# Tuning a nanobody against a Pedobacter response regulator

The target is a response regulator from Pedobacter, or possibly one domain of it. The binding site combines a helical surface bearing both hydrophobic and acidic side chains with a neighbouring loop and the start of another helix.

The target sequence: MKKNIYVVEDNDDIRELVHYLLESEGYEVEAFANVSDFEQKFELIKPDALVLDIMLPDGNGMDLCNKIKANASTENMPILLMSANTNALYINKKSTANDFISKPFDIDEFVQKVAKILA

The binder begins as this 125-residue nanobody (VHH): QVQLVESGGGLVQTGGSLRLSCAASGRTSSLWTMGWFRQAPGKEREFVSSIYVSVGATFYANSVKGRFTISRDNAKNTVYLQMNSLKAEDTAVYYCAATEPRPRSFSDPADFAYWGQGTQVTVSS

Computed backbone of the complex, before any changes:
Amino acid sequence: MKKNIYVVEDNDDIRELVHYLLESEGYEVEAFANVSDFEQKFELIKPDALVLDIMLPDGNGMDLCNKIKANASTENMPILLMSANTNALYINKKSTANDFISKPFDIDEFVQKVAKILA
Amino acid sequence: QVQLVESGGGLVQTGGSLRLSCAASGRTSSLWTMGWFRQAPGKEREFVSSIYVSVGATFYANSVKGRFTISRDNAKNTVYLQMNSLKAEDTAVYYCAATEPRPRSFSDPADFAYWGQGTQVTVSS
């Protein structure tokens, strides 16, 4: 049974790369360029995990993560945050996400972190 | 068309460092991955490291992780390989290479369409 992952990333090149990497690992992937399109689909159909960029054109991915984790029906949703900010301690203190990765990223590290949060 | 020119090779003692550069010219906006391969005498060309140029995502061969760092300077269309803690087994001709857009891999030489002339790295004991 294939795991289903939603990706929210506004940069076309990063979104395409992440889509490709996850599909290559055998996941089903749906990728969104903004929070609005993601939320429309997420309201109807829940994935097995989320990959969220923190800086999005119509919202903040950390706030979105915290909102999802605060809702009892989605509190166990595995979430990986992507950030241009390399301050891991700050992100860990302010975030309810399962893990995070800094951009630019190591490809093996990205794939391993996604697999880890789904385990 | 894309042209790749390597520089920075040379002779260094074990434990030393070198920084390789690869300057790209031509239609570089179509490149997705640039990287480094190496070929020692009597051996097949092997992957060293690559970088997805537009976003800076990196990939490394296990034999060089922790010792080599690939980076880019998009303003100069240049990719660098910082090689630290060099060992005798790192002796090789180092080639810069680049893919066309949408490669199937970041490490298979068959996916790299453009190649530089190579620069010699020699690590002596």

Every structure here is predicted and every binding outcome is inferred from those structures, with nothing measured. Residues are numbered sequentially along each chain, not by an antibody scheme.

In the starting model, the binder's second binding loop, CDR2, spans the site from target Asp13, Ile14 and Leu17 to target Phe105, Ile107 and Asp108. The other loops, CDR1 and CDR3, both reach target Glu16, and CDR3 also meets target Tyr20, Leu21 and Ile107. Each round makes a replacement in the best design so far and is judged against that design.

1. What does Y52K do to the strength of the complex? It is predicted to weaken it. Binder Tyr52, in CDR2, rests against target Leu17. With lysine there, the binder cannot be placed reliably on the target, so there are no new contacts to compare. A flexible, charged side chain is plausibly a poor substitute for a ring beside a hydrophobic leucine. The starting design stays.

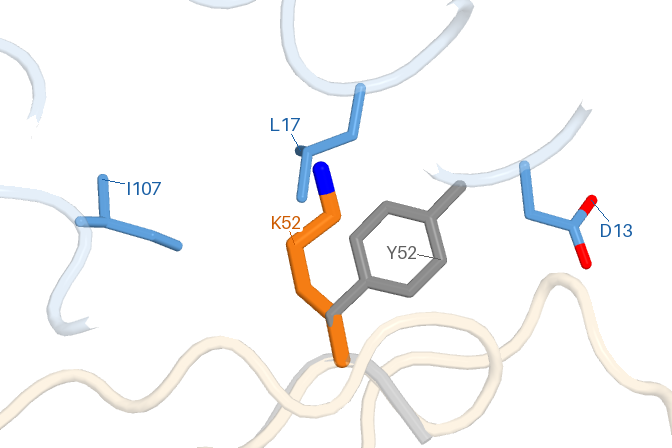
Y52K laid onto the earlier design's pose, with the old side chain in gray, the new one in orange, and target Asp13, Leu17 and Ile107 in blue. Each close-up shows one of several predicted models, with close polar atoms joined by dashes; the description keeps to bonds found in a majority of the models.

2. Is F59L likely to hurt the interaction with the target? No, it is predicted to help a great deal. Binder Phe59, in CDR2, lies against target Asp108. Leucine keeps that contact and also reaches target Ile107. Its smaller, branched side chain may fit against the isoleucine in a way the flat ring cannot, giving it a hydrophobic partner. F59L is carried forward.

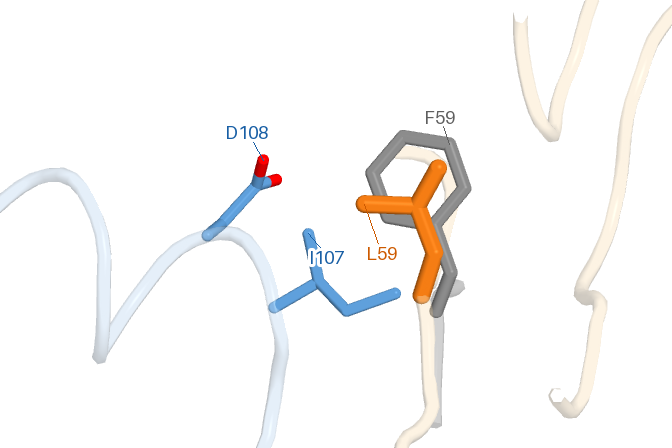
F59L beside target Ile107 and Asp108.

3. Would G56Y make the binder better? Probably not, as it looks far worse in the prediction. Binder Gly56, in CDR2, only grazes target Pro104 and Phe105. Tyrosine adds a contact with target Ile14 and a backbone-to-backbone hydrogen bond with target Phe105, so the contacts alone do not explain the loss. Glycine allows backbone shapes that strain other residues, and the loop may need one here. Gly56 stays.

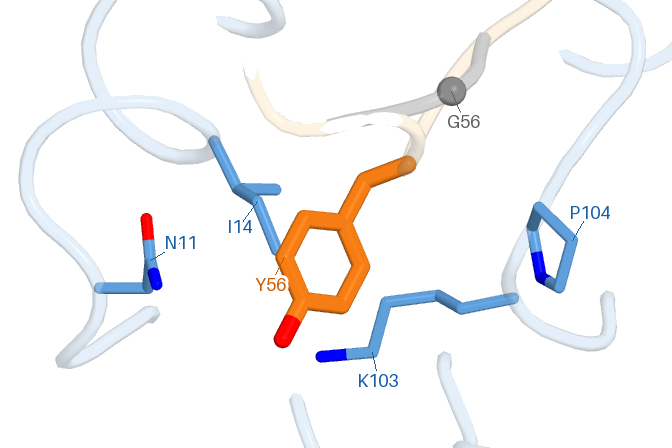
G56Y with target Asn11, Ile14, Lys103 and Pro104.

4. Does the R102Y variant lose or gain affinity relative to the best design so far? It loses predicted affinity. Binder Arg102, in CDR3, forms a salt bridge with target Glu16. Tyrosine leans on the same glutamate and hydrogen-bonds to it, but has no charge to offer. The cost could come from fitting a rigid, bulky ring here without a charge pairing to repay it. The replacement is dropped.

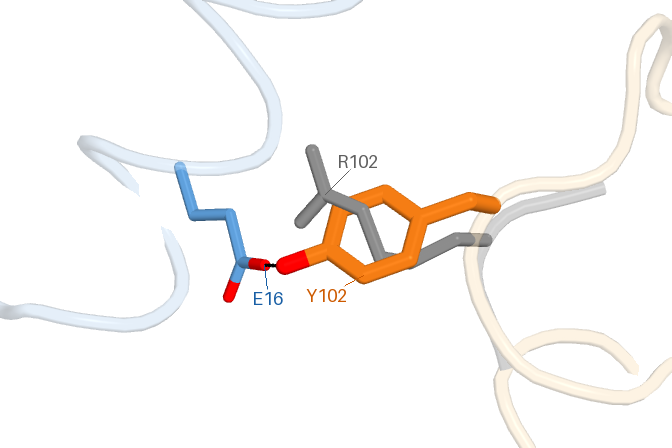
R102Y next to target Glu16.

5. Is binding to the target enhanced by G56R? No, modelled binding is greatly diminished. Like the glycine it replaces in CDR2, arginine only brushes target Pro104 and Phe105, so it adds bulk without finding a partner. Tyrosine and arginine differ chemically yet both do badly, which suggests that binder position 56 needs glycine's small size or backbone freedom. Glycine is kept.

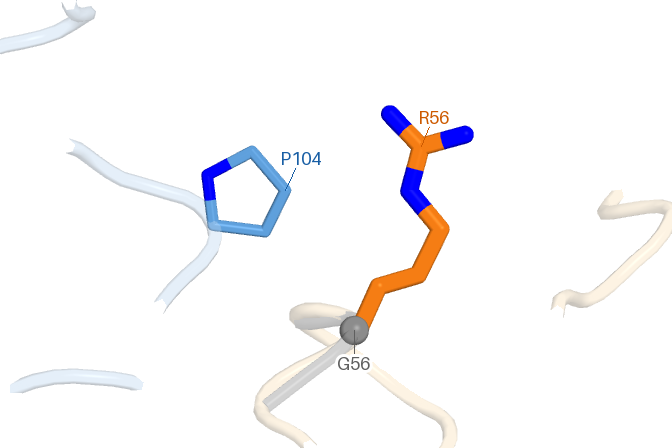
G56R near target Pro104.

6. What does V55K do to the strength of the complex? It weakens the predicted complex sharply. Binder Val55, in CDR2, sits against target Asp13 and Ile14. Lysine might seem a natural partner for the aspartate, but the variant yields no trustworthy binding arrangement. A compact hydrophobic group against the isoleucine probably matters more than a possible charge pair. Val55 stays.

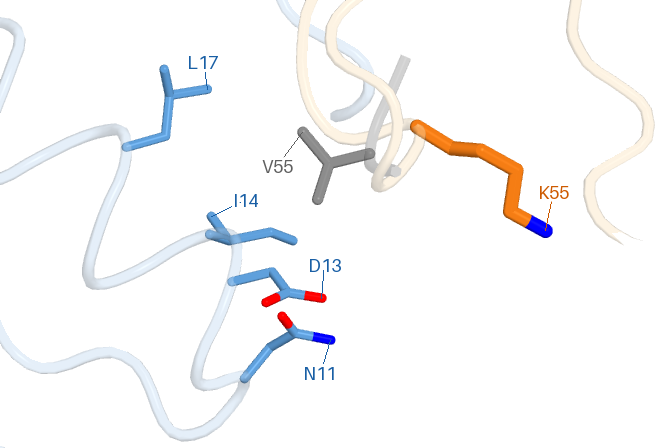
V55K with target Asn11, Asp13, Ile14 and Leu17.

7. Is P103D likely to hurt the interaction? No, predicted binding stays about the same. Binder Pro103, in CDR3, makes a backbone hydrogen bond to target Tyr20, whereas aspartate has no lasting contact with the target. Elsewhere, binder Arg104 gains a salt bridge with target Glu16 and a contact with target Tyr20. Binder Tyr52 gains a hydrogen bond to the backbone of target Asp13, while binder Val55 loses touch with that residue. The gains and losses appear to cancel, and proline is retained.

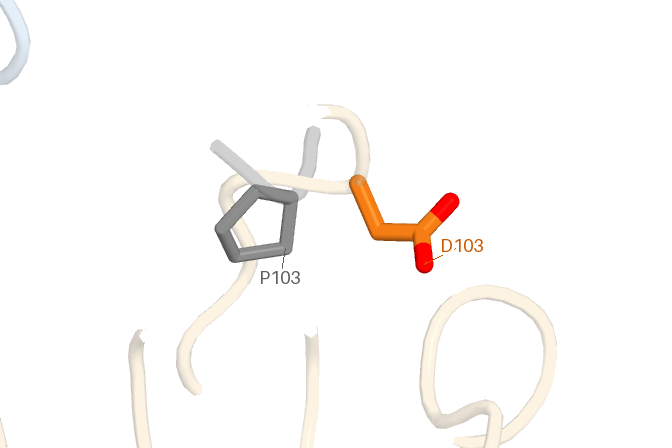
P103D, with no target residue close enough to be drawn.

8. Would Y52H make the binder better? Probably, yes, and the predicted gain is large. Tyrosine and histidine both rest against target Leu17 from this CDR2 position, so the contacts do not reveal why. One possibility is that histidine's smaller ring covers the leucine with less crowding, while its polar nitrogens suit the acidic surroundings. Y52H joins F59L in the best design so far.

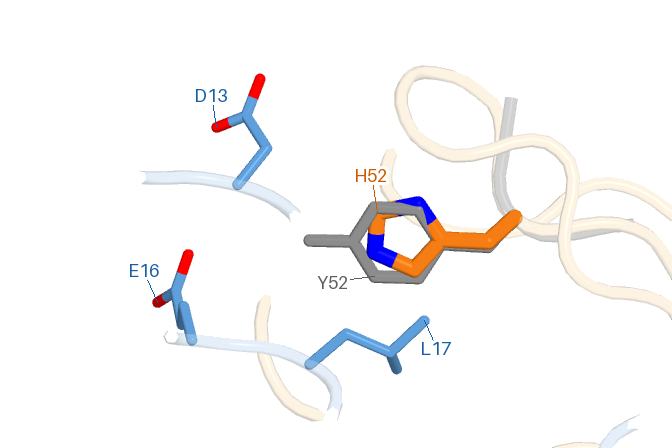
Y52H with target Asp13, Glu16 and Leu17.

9. Does A57V lose or gain affinity? It is predicted to lose a great deal. Binder Ala57, in CDR2, nestles against target Phe105 and Ile107. Valine keeps those contacts and adds target Leu17, but touching more is not the same as fitting better. The neighbouring binder Thr58 hydrogen-bonds backbone to backbone with target Phe105 and Ile107, and a branched side chain may strain that close approach. Alanine stays.

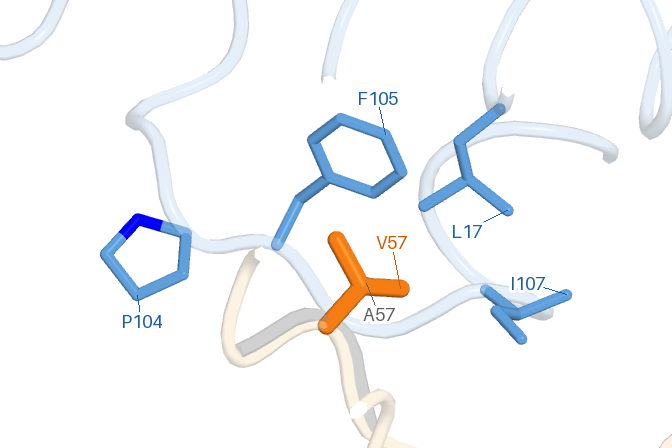
A57V among target Leu17, Pro104, Phe105 and Ile107.

10. Is binding enhanced by H52L? No, computed binding falls steeply. Leucine touches target Leu17 just as binder His52 does, but the surrounding contacts shift. Binder Trp32 moves from target Glu16 to Asp13, and binder Arg102 settles against that glutamate. Binder Val55 loses target Leu17, and binder Leu59 loses target Asp108. Hydrophobic contact alone seems insufficient at position 52, where histidine may help seat the rest of the interface. His52 is kept.

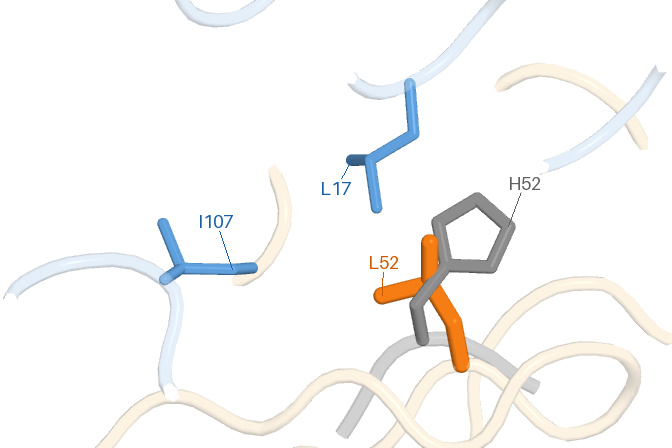
H52L beside target Leu17 and Ile107.

11. What does R102G do to the strength of the complex? It is predicted to strengthen it. The salt bridge from binder Arg102 to target Glu16 disappears, and glycine makes no persistent contact in its place, so direct contacts cannot account for the gain. An exposed salt bridge is often worth little, because both charges are already comfortable in water. With glycine ahead of arginine and tyrosine behind it, CDR3 may benefit from less bulk or more freedom here. R102G is carried forward.

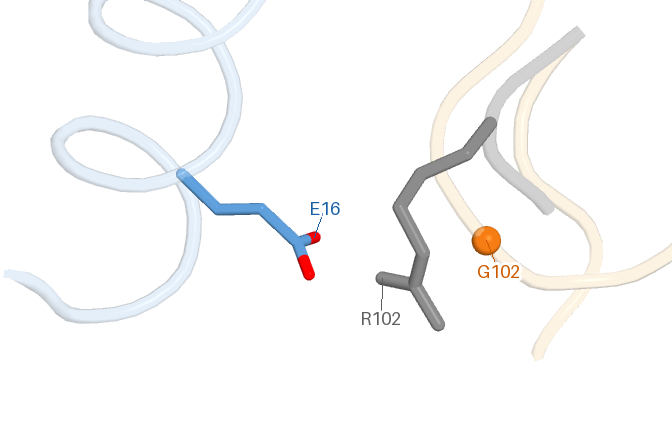
R102G with target Glu16.

12. Is P103G likely to hurt the interaction? Yes, the prediction is that it does. In the best design so far, binder Pro103 lies against target Glu16 and Tyr20. Glycine holds neither contact, and binder Trp32 also loses touch with target Glu16. Removing proline's ring takes away a contact surface and, next to binder Gly102, may leave CDR3 too loose. Proline stays.

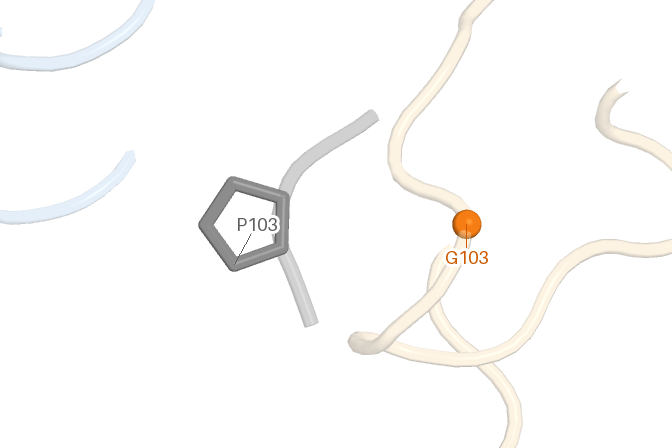
P103G, with the old binder laid onto the new pose and no target residue near enough to be drawn.

13. Would H52V make the binder better? Probably not, since the modelled variant looks worse. Valine preserves histidine's contact with target Leu17, and binder Phe106 picks up target Tyr20 and Leu21. However, binder Trp32 loses target Glu16, binder Val55 loses target Leu17, and binder Arg104 loses its backbone hydrogen bond to target Tyr20. As with leucine, an aliphatic side chain at this CDR2 position seems to unsettle the wider interface. Histidine remains.

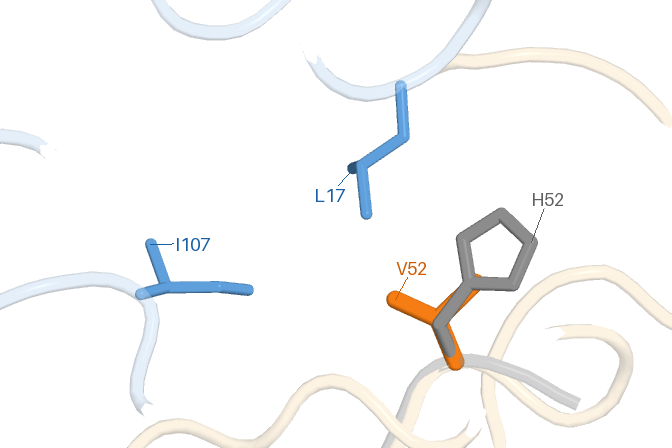
H52V next to target Leu17 and Ile107.

14. Does H52Y lose or gain affinity relative to the best design so far? Its predicted affinity drops sharply. The original tyrosine still meets target Leu17, as histidine does, but binder Trp32 in CDR1 loses its own contact with that leucine. The larger ring may keep the tryptophan from closing in. This agrees with round 8, now with glycine at binder position 102, and His52 stays.

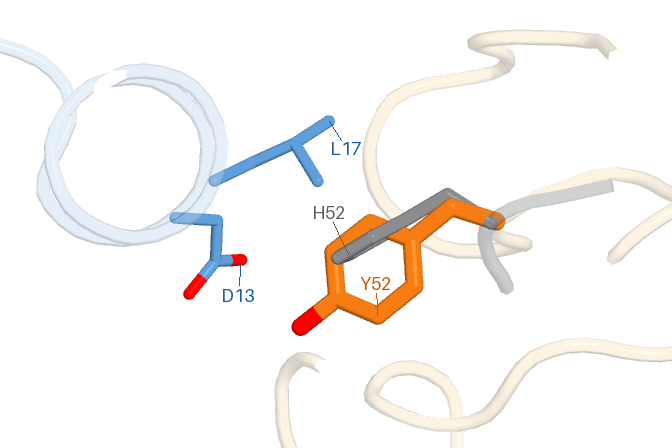
H52Y with target Asp13 and Leu17.

15. Is binding to the target enhanced by S54R? No, predicted binding is essentially unaltered. Binder Ser54, in CDR2, touches target Asp13 and hydrogen-bonds to it. Arginine keeps the contact and trades the hydrogen bond for a salt bridge. The attraction may be offset by the cost of holding a long side chain still and stripping water from the charges. Serine is retained.

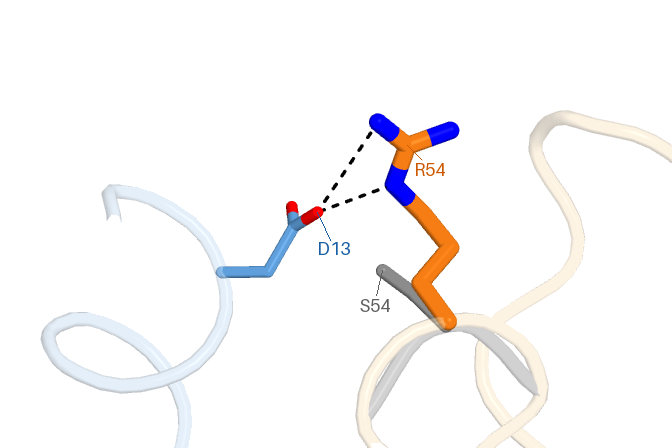
S54R beside target Asp13.

The best design overall is Y52H+F59L+R102G. It is predicted to bind far better than the starting nanobody, and its interface is modelled with confidence.

Its sequence: QVQLVESGGGLVQTGGSLRLSCAASGRTSSLWTMGWFRQAPGKEREFVSSIHVSVGATLYANSVKGRFTISRDNAKNTVYLQMNSLKAEDTAVYYCAATEPGPRSFSDPADFAYWGQGTQVTVSS

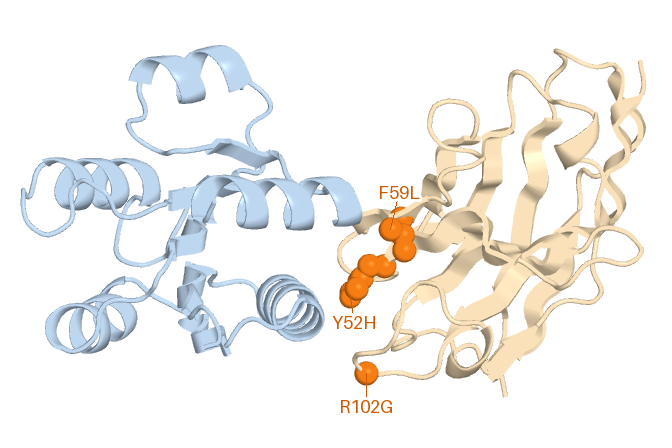
The whole final complex, with the target in pale blue, the binder in pale orange and the Y52H+F59L+R102G replacements as orange spheres.

So what does this target want from a binder? The predictions favor a closely fitted CDR2 across the hydrophobic patch formed by target Ile14, Leu17, Phe105 and Ile107. Target Leu17 is the hub, surrounded by binder Trp32, His52, Val55 and Phe106. At binder position 52, histidine's compact polar ring is preferred to tyrosine, leucine and valine, while lysine does worse than tyrosine. On the other side of the site, binder Thr58 pairs with the target backbone, flanked by a small alanine at 57 and a leucine at 59 that reaches target Ile107. Binder Lys65, in the framework, adds a salt bridge to target Asp108. Binder Trp32, Thr58, Lys65 and Phe106 are never replaced, so their roles rest on modelled contacts alone.

In the binder's CDR3, the predictions favor glycine at 102 followed by a proline that lies against target Glu16 and Tyr20, while the backbones of binder Arg104 and Ser105 hydrogen-bond to that tyrosine. Binder position 54 accepts either serine or arginine as a polar partner for target Asp13. The things to avoid in the binder are lysine at 52 or 55, bulk at 56 or 57, tyrosine at 102, and a second glycine at 103. Although the site carries several acidic residues, none of the added lysines or arginines improves predicted binding, and every gain comes from a smaller side chain in a place that suits it.